Side-chain changes in a minibinder against a Chryseotalea sanaruensis T9SS domain protein

A valine on a β-strand offers a small hydrophobic foothold on the T9SS C-terminal target domain-containing protein of Chryseotalea sanaruensis, at a site that also includes two histidines, an aspartate and a short lysine-glycine loop. The binder is a helical miniprotein of 88 residues. All structures and binding outcomes described here are computed predictions, and none is an experimental measurement.

Target sequence: MTNARSLQITPDCDQFNVKVTVDQNNKVVLEVTGLKGKQLLHLVGNKGFAKQNISEEELNNLGKGSYVLIVIDQKGSENFCQKHVDFTIN

Starting binder sequence: MSNREFLRRLRERLGWTREDLRRVVERLFREFGLDSLARFFRRHFGSMSDRQAVSILTILLAAAAFGRSERRRRRIERIIDEAIRRAQ

In silico complex, binder last:
Amino acid sequence: MTNARSLQITPDCDQFNVKVTVDQNNKVVLEVTGLKGKQLLHLVGNKGFAKQNISEEELNNLGKGSYVLIVIDQKGSENFCQKHVDFTIN
Amino acid sequence: MSNREFLRRLRERLGWTREDLRRVVERLFREFGLDSLARFFRRHFGSMSDRQAVSILTILLAAAAFGRSERRRRRIERIIDEAIRRAQ
């Protein structure tokens, strides 16, 4: 029986840290520490807005709204760390 | 973050309706090239709980990491198909 554990974030993610700040020019600054594998970015926002595999450039072209950035450290095919960070563009 | 907490953020912080959730999950299936699963999801969404639908959303969001090889893509398809079938 295949269980969802193969897609779960491992408990060993304490070194993976993500901080998002929005500067006074509405530029999104993403700071990632402890990244061991490939960084993946997904974004959800107001009223069903969702995009996968966005770039940092796309983060700086966002419209006004509330967002949750999903940052994944893909360390292996079934080995992920994931953090969610809220931010707002006014 | 748990799926329950994620659902809360989608609804309370981001104003998602249940219809928003349906549209996004269905679109993500199509972006993965999983059109048959998208149609299956649409047909059965009415009997699906919000928690079940969010678990599928979480799988699809994480599964973006697998989309670089055909083997990993097939594995993603199998896991999602099992999750959808169990949601019934």

In the starting model, binder F6, L14 and W16 gather around that valine, target V44, while binder R9 and R13 form salt bridges with target D86. Binder helix 2 runs past target K47 to Q52, and helix 4 reaches target H42, Q74 and F80. Each trial alters the template, meaning the best design so far, and is compared with it. Residues belong to the binder unless marked as the target's.

1. The first trial combines L14S and D20F. L14, in helix 1, rests against target V44, G45, S66 and Y67 and shares a backbone hydrogen bond with target K47. D20, in helix 2, lies against target K47 and G48. Predicted affinity decreases sharply, and the starting design remains the template. The variant has no reliable placement on the target. Serine probably gives up hydrophobic packing, and phenylalanine may crowd the target's loop, but the two effects cannot be separated.

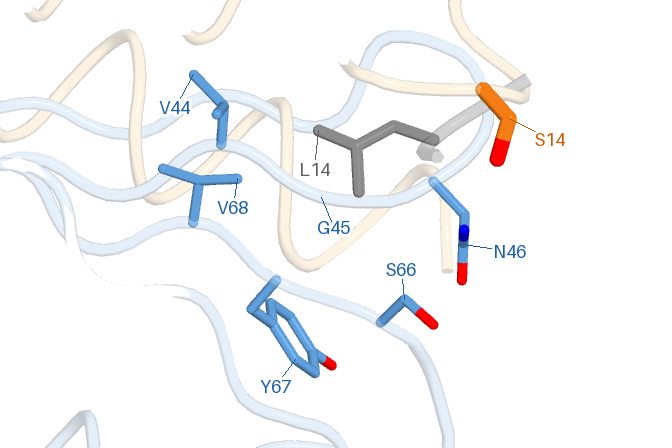
L14S near target V44, G45, S66 and Y67, with the variant overlaid on the template's pose (old side chain gray, new side chain orange, target residues blue). Only one of the repeated predictions is pictured each time, with dashes for its possible hydrogen bonds; some don't hold up in repeat predictions, and the text doesn't count them.

2. L14A and D20E revisit the leucine beside target V44 and the aspartate on the target's K47–G48 loop. The result is a large decrease in predicted affinity, and neither change is kept. Again the model settles on no dependable complex. Alanine stays nonpolar and glutamate stays acidic, which suggests that size or shape matters at one or both positions.

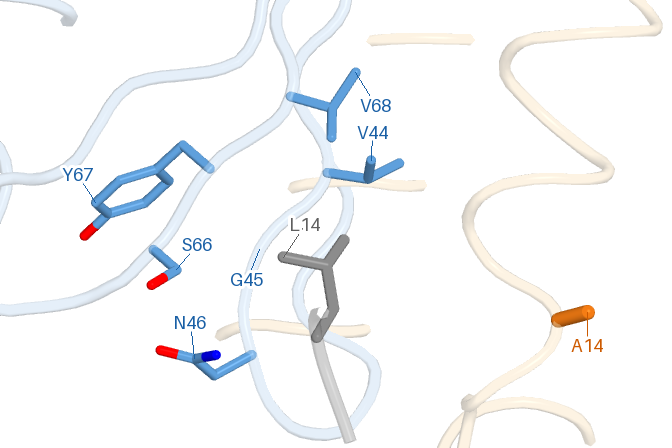
L14A, overlaid on the template's pose, with target V44, G45, S66 and Y67.

3. A64M in helix 4 is paired with I79Q in helix 5. A64 only grazes target L40, H42 and N53, and I79 makes no lasting contact. Predicted affinity increases, and both changes enter the template. M64 lies against target H42 and Q52, while Q79 stays out of the interface. Elsewhere R9 adds packing with target D86, F32 and L60 lose their contacts with target Q52, and A65 leaves target F80. Methionine plausibly fills space that alanine cannot reach, although a contribution from Q79 is not excluded.

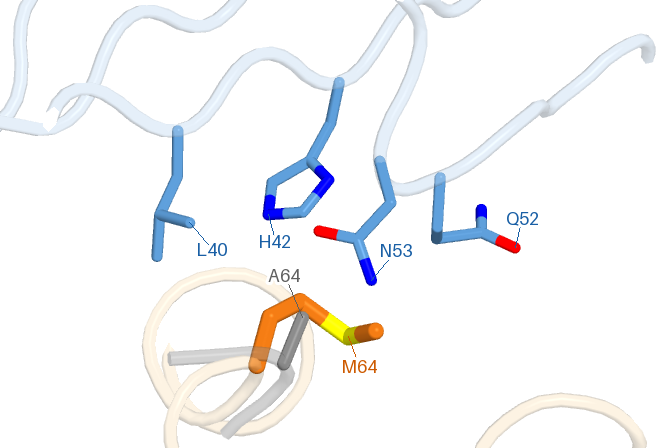
A64M with target L40, H42, Q52 and N53.

4. The changes are V24I and R68P. V24, in helix 2, sits on target G48 and A50, whereas the loop residue R68 has no consistent partner. Predicted affinity decreases, so the template stands. I24 meets the same two target residues and P68 meets none steadily, leaving the contacts with no explanation to offer. A tight fit at position 24 or a loop constrained by proline could be responsible.

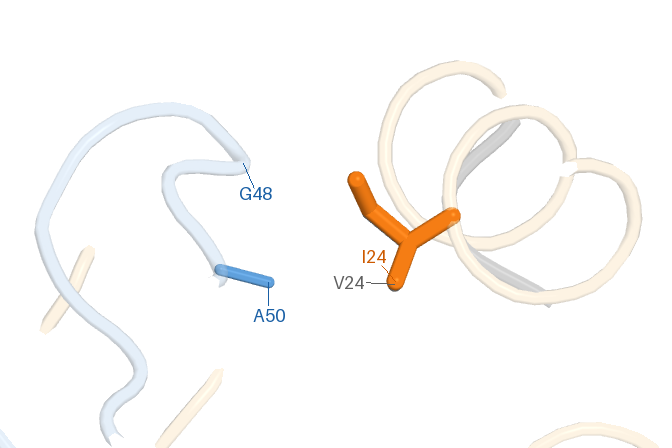
V24I with target G48 and A50.

5. R27F accompanies T58H. From helix 2, R27 hydrogen-bonds to target Q52 and the backbone of target A50, while T58 in helix 4 just brushes target Q82. A steep decrease in predicted affinity follows, and the pair is discarded. The binder's position becomes uncertain. Phenylalanine cannot replace arginine's hydrogen bonds, and either new ring may be hard to accommodate.

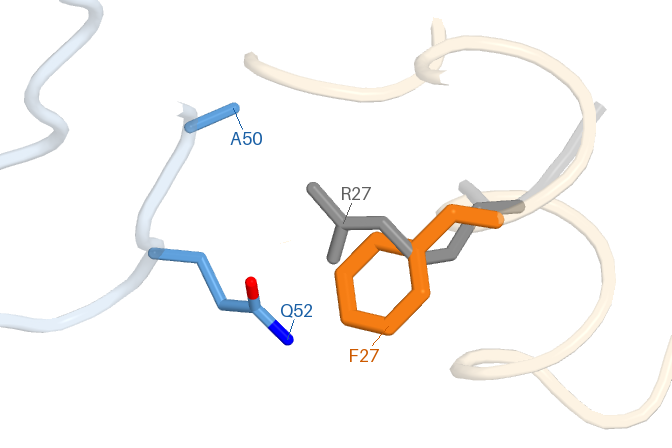
R27F with target A50 and Q52.

6. This trial introduces L10I and R72T. L10 in helix 1 touches target V44, and R72 in helix 5 lies along target S77 and hydrogen-bonds to its backbone. Predicted affinity decreases, and the template is retained. Neither new residue holds a steady contact. R13 also loses its bond to the backbone of target F87, and D20 its packing with target K47. Both replacements branch close to the backbone and may lack the shape or reach of the originals.

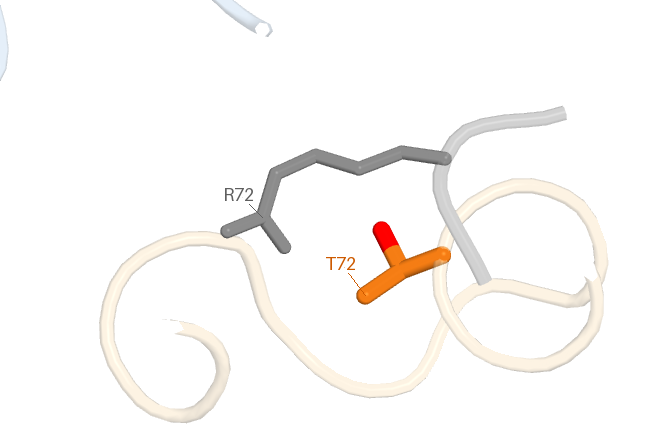
R72T, with the template binder overlaid on the variant's pose.

7. R27Q and M64L replace the arginine bonded to target A50 and Q52 and the methionine lying against target H42 and Q52. Predicted affinity is essentially unchanged, and the template keeps R27 and M64. Q27 makes no persistent contact, while L64 preserves both of methionine's partners. Unless opposing effects cancel, the R27 hydrogen bonds seem dispensable and leucine seems an adequate substitute. Loss of those bonds alone is therefore unlikely to explain trial 5.

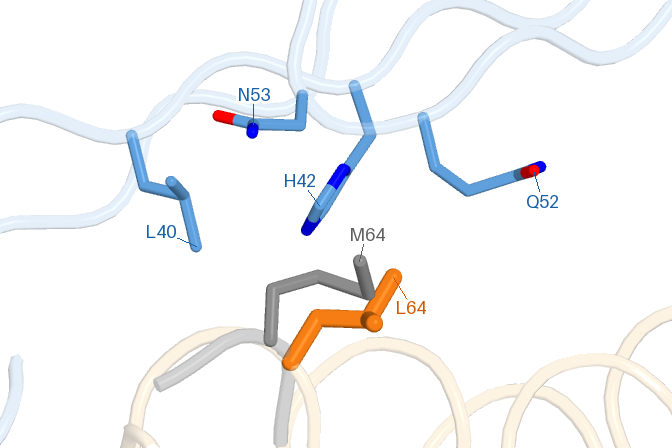
M64L with target L40, H42, Q52 and N53.

8. M1F and M64F exchange two methionines for aromatic rings. The N-terminal M1 touches target H84, and M64 touches target H42 and Q52. The pair decreases predicted affinity and is set aside. Both phenylalanines keep those partners, but R13 loses its hydrogen bond to the backbone of target F87. A rigid ring at either position may nudge the binder where a flexible chain adapts.

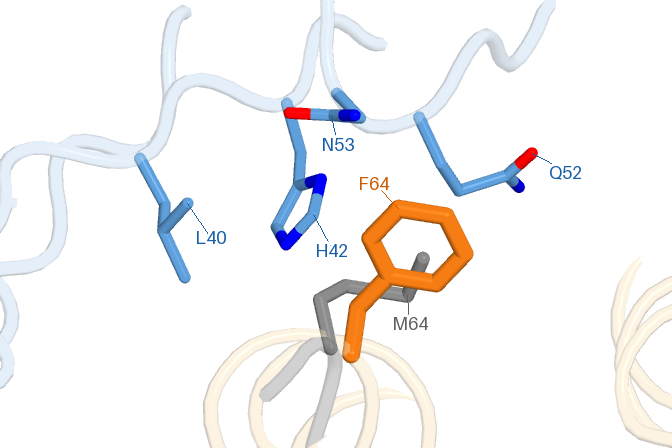
M64F with target L40, H42, Q52 and N53.

9. L61F and F66M both fall in helix 4. L61 lies against target H42 and hydrogen-bonds to it through its own backbone, while F66 has no stable contact in this template. Here predicted affinity increases, and both changes are carried forward. F61 keeps the interactions with target H42 and extends to target V44 and I70, and M66 meets target F80. The larger ring at position 61 probably covers more hydrophobic strand surface, though either change could contribute.

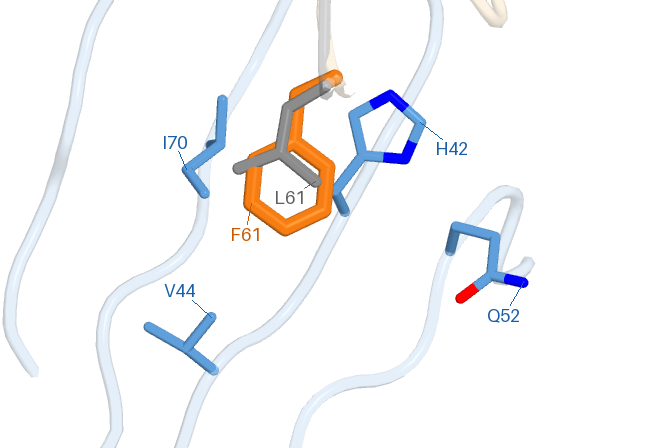
L61F with target H42, V44, Q52 and I70.

10. N3D is combined with L28F. N3 in helix 1 has no regular target partner, and L28 in helix 2 rests on target Q52. The variant shows an increase in predicted affinity and becomes the template. F28 spans target A50 and Q52, while D3 remains outside the interface. The small target alanine plausibly leaves room for a broad ring. Aspartate near a helix's N-terminus can also stabilize the helix, so the credit cannot be assigned to one change.

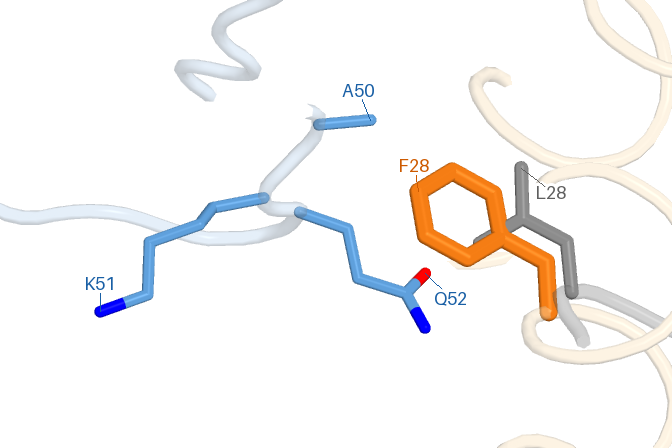
L28F with target A50, K51 and Q52.

11. D20N and R72V alter the aspartate against target K47 and G48 and the arginine against target S77. Predicted affinity decreases greatly, and both original residues stay. No trustworthy binding geometry emerges. Asparagine is close to aspartate in size, so losing a negative charge near target K47 may matter, as may the much shorter reach of V72.

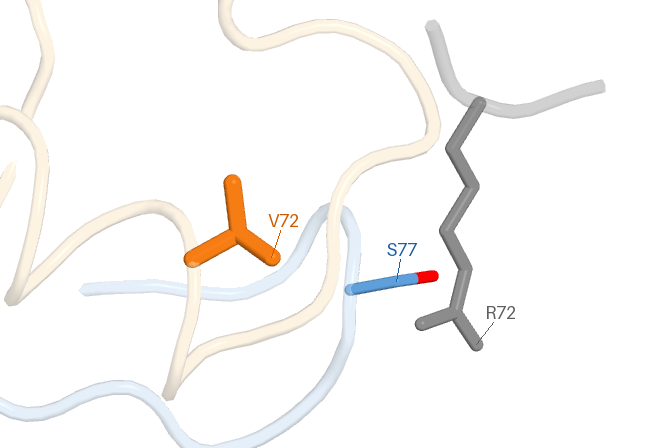
R72V, overlaid on the template's pose, with target S77.

12. The changes are L14Y and E31D. L14 occupies the patch formed by target V44, G45, S66 and Y67, and E31 in helix 2 hydrogen-bonds to target Q52. There is a large decrease in predicted affinity, and the template holds. Y14 gains packing with target N46 and V68, plus hydrogen bonds to target D86 and the backbone of target Y67. However, positions 6, 10 and 14 all lose target V44, R13 loses its bond to target F87, and the shorter D31 scarcely reaches target Q52. Tyrosine may wedge helix 1 away from the valine, at a cost that its new bonds do not repay.

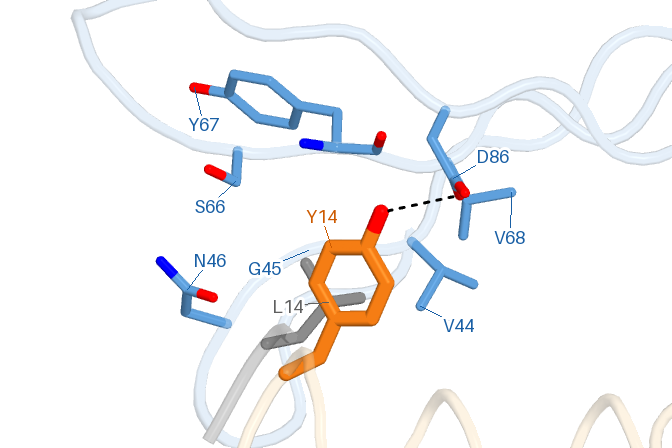
L14Y with target V44, N46, Y67, V68 and D86.

13. R9P comes with D20S. R9 in helix 1 packs and forms a salt bridge with target D86, and D20 adjoins target K47 and G48. Predicted affinity decreases steeply, and neither change is adopted. The model cannot place this binder reliably. Proline removes the positive charge and probably disturbs helix 1, while serine may fit the target's loop less well than aspartate.

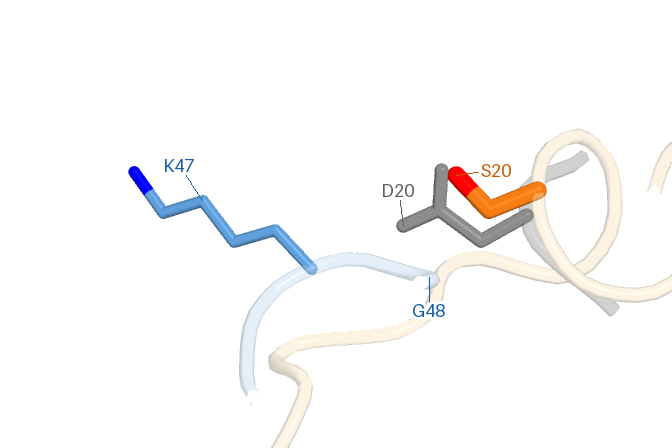
D20S, overlaid on the template's pose, with target K47 and G48.

14. L14H and V24R replace the leucine beside target V44 and Y67 and the valine on target G48 and A50. Together they strongly decrease predicted affinity, leaving the template as it is. The complex is too uncertain for new contacts to be read. Both changes put larger, polar groups into close nonpolar contacts, where crowding and loss of hydration are likely costs.

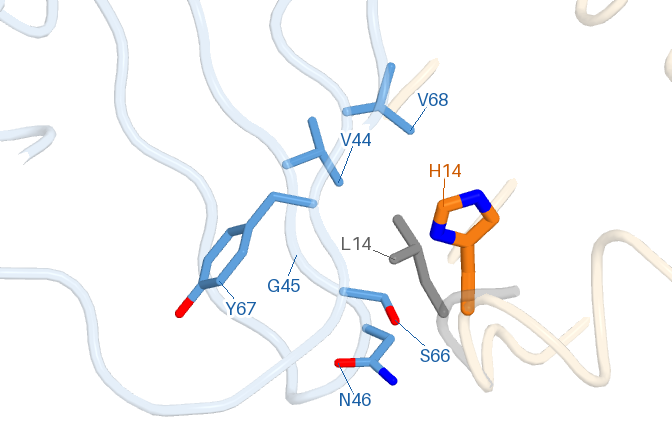
L14H with target V44, G45, S66 and Y67.

15. M64A and M66F restore two starting residues. In the current template, M64 contacts target H42, Q52 and N53, and M66 only skims target S77 and E78. Predicted affinity stays about level, and the template keeps both methionines. A64 hardly reaches its three target neighbours, while F66 settles against target Q74 and S77. One change may offset the other, or neither methionine may matter much once F28 and F61 are present.

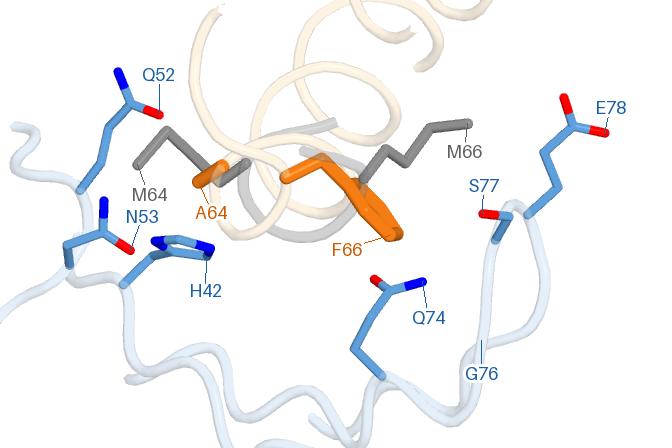
M66F and M64A with target H42, Q52, N53, Q74, S77 and E78.

16. L14Y is now paired with R27M. L14 sits on target V44, G45, S66 and Y67, and R27 hydrogen-bonds to the backbone of target A50. Predicted affinity decreases by a wide margin, and the changes are dropped. Y14 makes the same contacts as in trial 12. M27 rests on target A50, R23 bonds to the backbone of target G48, and E31 gains packing with target Q52. Meanwhile positions 10 and 14 lose target V44, R13 loses its bond to target F87, and W16 leaves target A50. The similar losses alongside a different second change point to tyrosine as the likely cause.

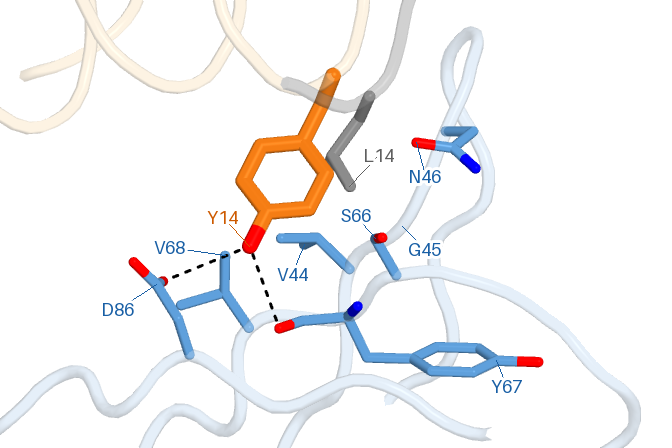
L14Y with target V44, G45, S66, Y67 and D86.

The best design overall is the template from trial 10. It carries N3D, L28F, L61F, A64M, F66M and I79Q, has a confidently modelled interface, and shows a large increase in predicted affinity over the start.

Final binder sequence: MSDREFLRRLRERLGWTREDLRRVVERFFREFGLDSLARFFRRHFGSMSDRQAVSILTILFAAMAMGRSERRRRRIERQIDEAIRRAQ

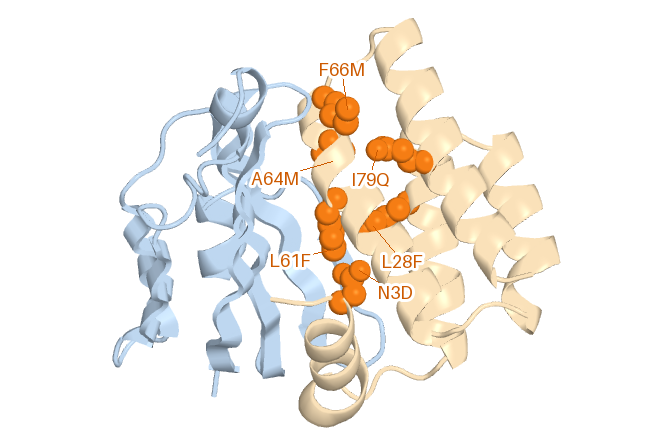
The whole final complex, with the target pale blue, the binder pale orange and the side chains that differ from the start as orange spheres.

For this target, the predictions favor a hydrophobic cluster around target V44, supplied by F6, L10, L14, W16 and F61. Beside it, they favor arginines at positions 9 and 13 to pair with target D86, with R13 also bonding to the backbone of target F87. Along the target's K47–A50 stretch, the preferred residues are aspartate at position 20 and a compact valine at 24. Every variant that alters L14 or D20 has far lower predicted affinity, although neither is ever changed alone.

Predicted gains accompany added nonpolar coverage of the target's strands, with phenylalanine at position 61 over target H42, V44 and I70, and at 28 over target A50 and Q52. There appears to be more latitude at position 64 (methionine, leucine or alanine), 66 (methionine or phenylalanine) and 27 (arginine or glutamine), in the combinations tried. With the caution that all changes come in pairs, the predictions disfavor small, polar or aromatic replacements for L14, substitutions at D20, larger residues at 24, proline at 9 or 68, short branched residues at 72, and phenylalanine at 1 and 64 together. They favor keeping target V44 covered over adding hydrogen bonds at its expense.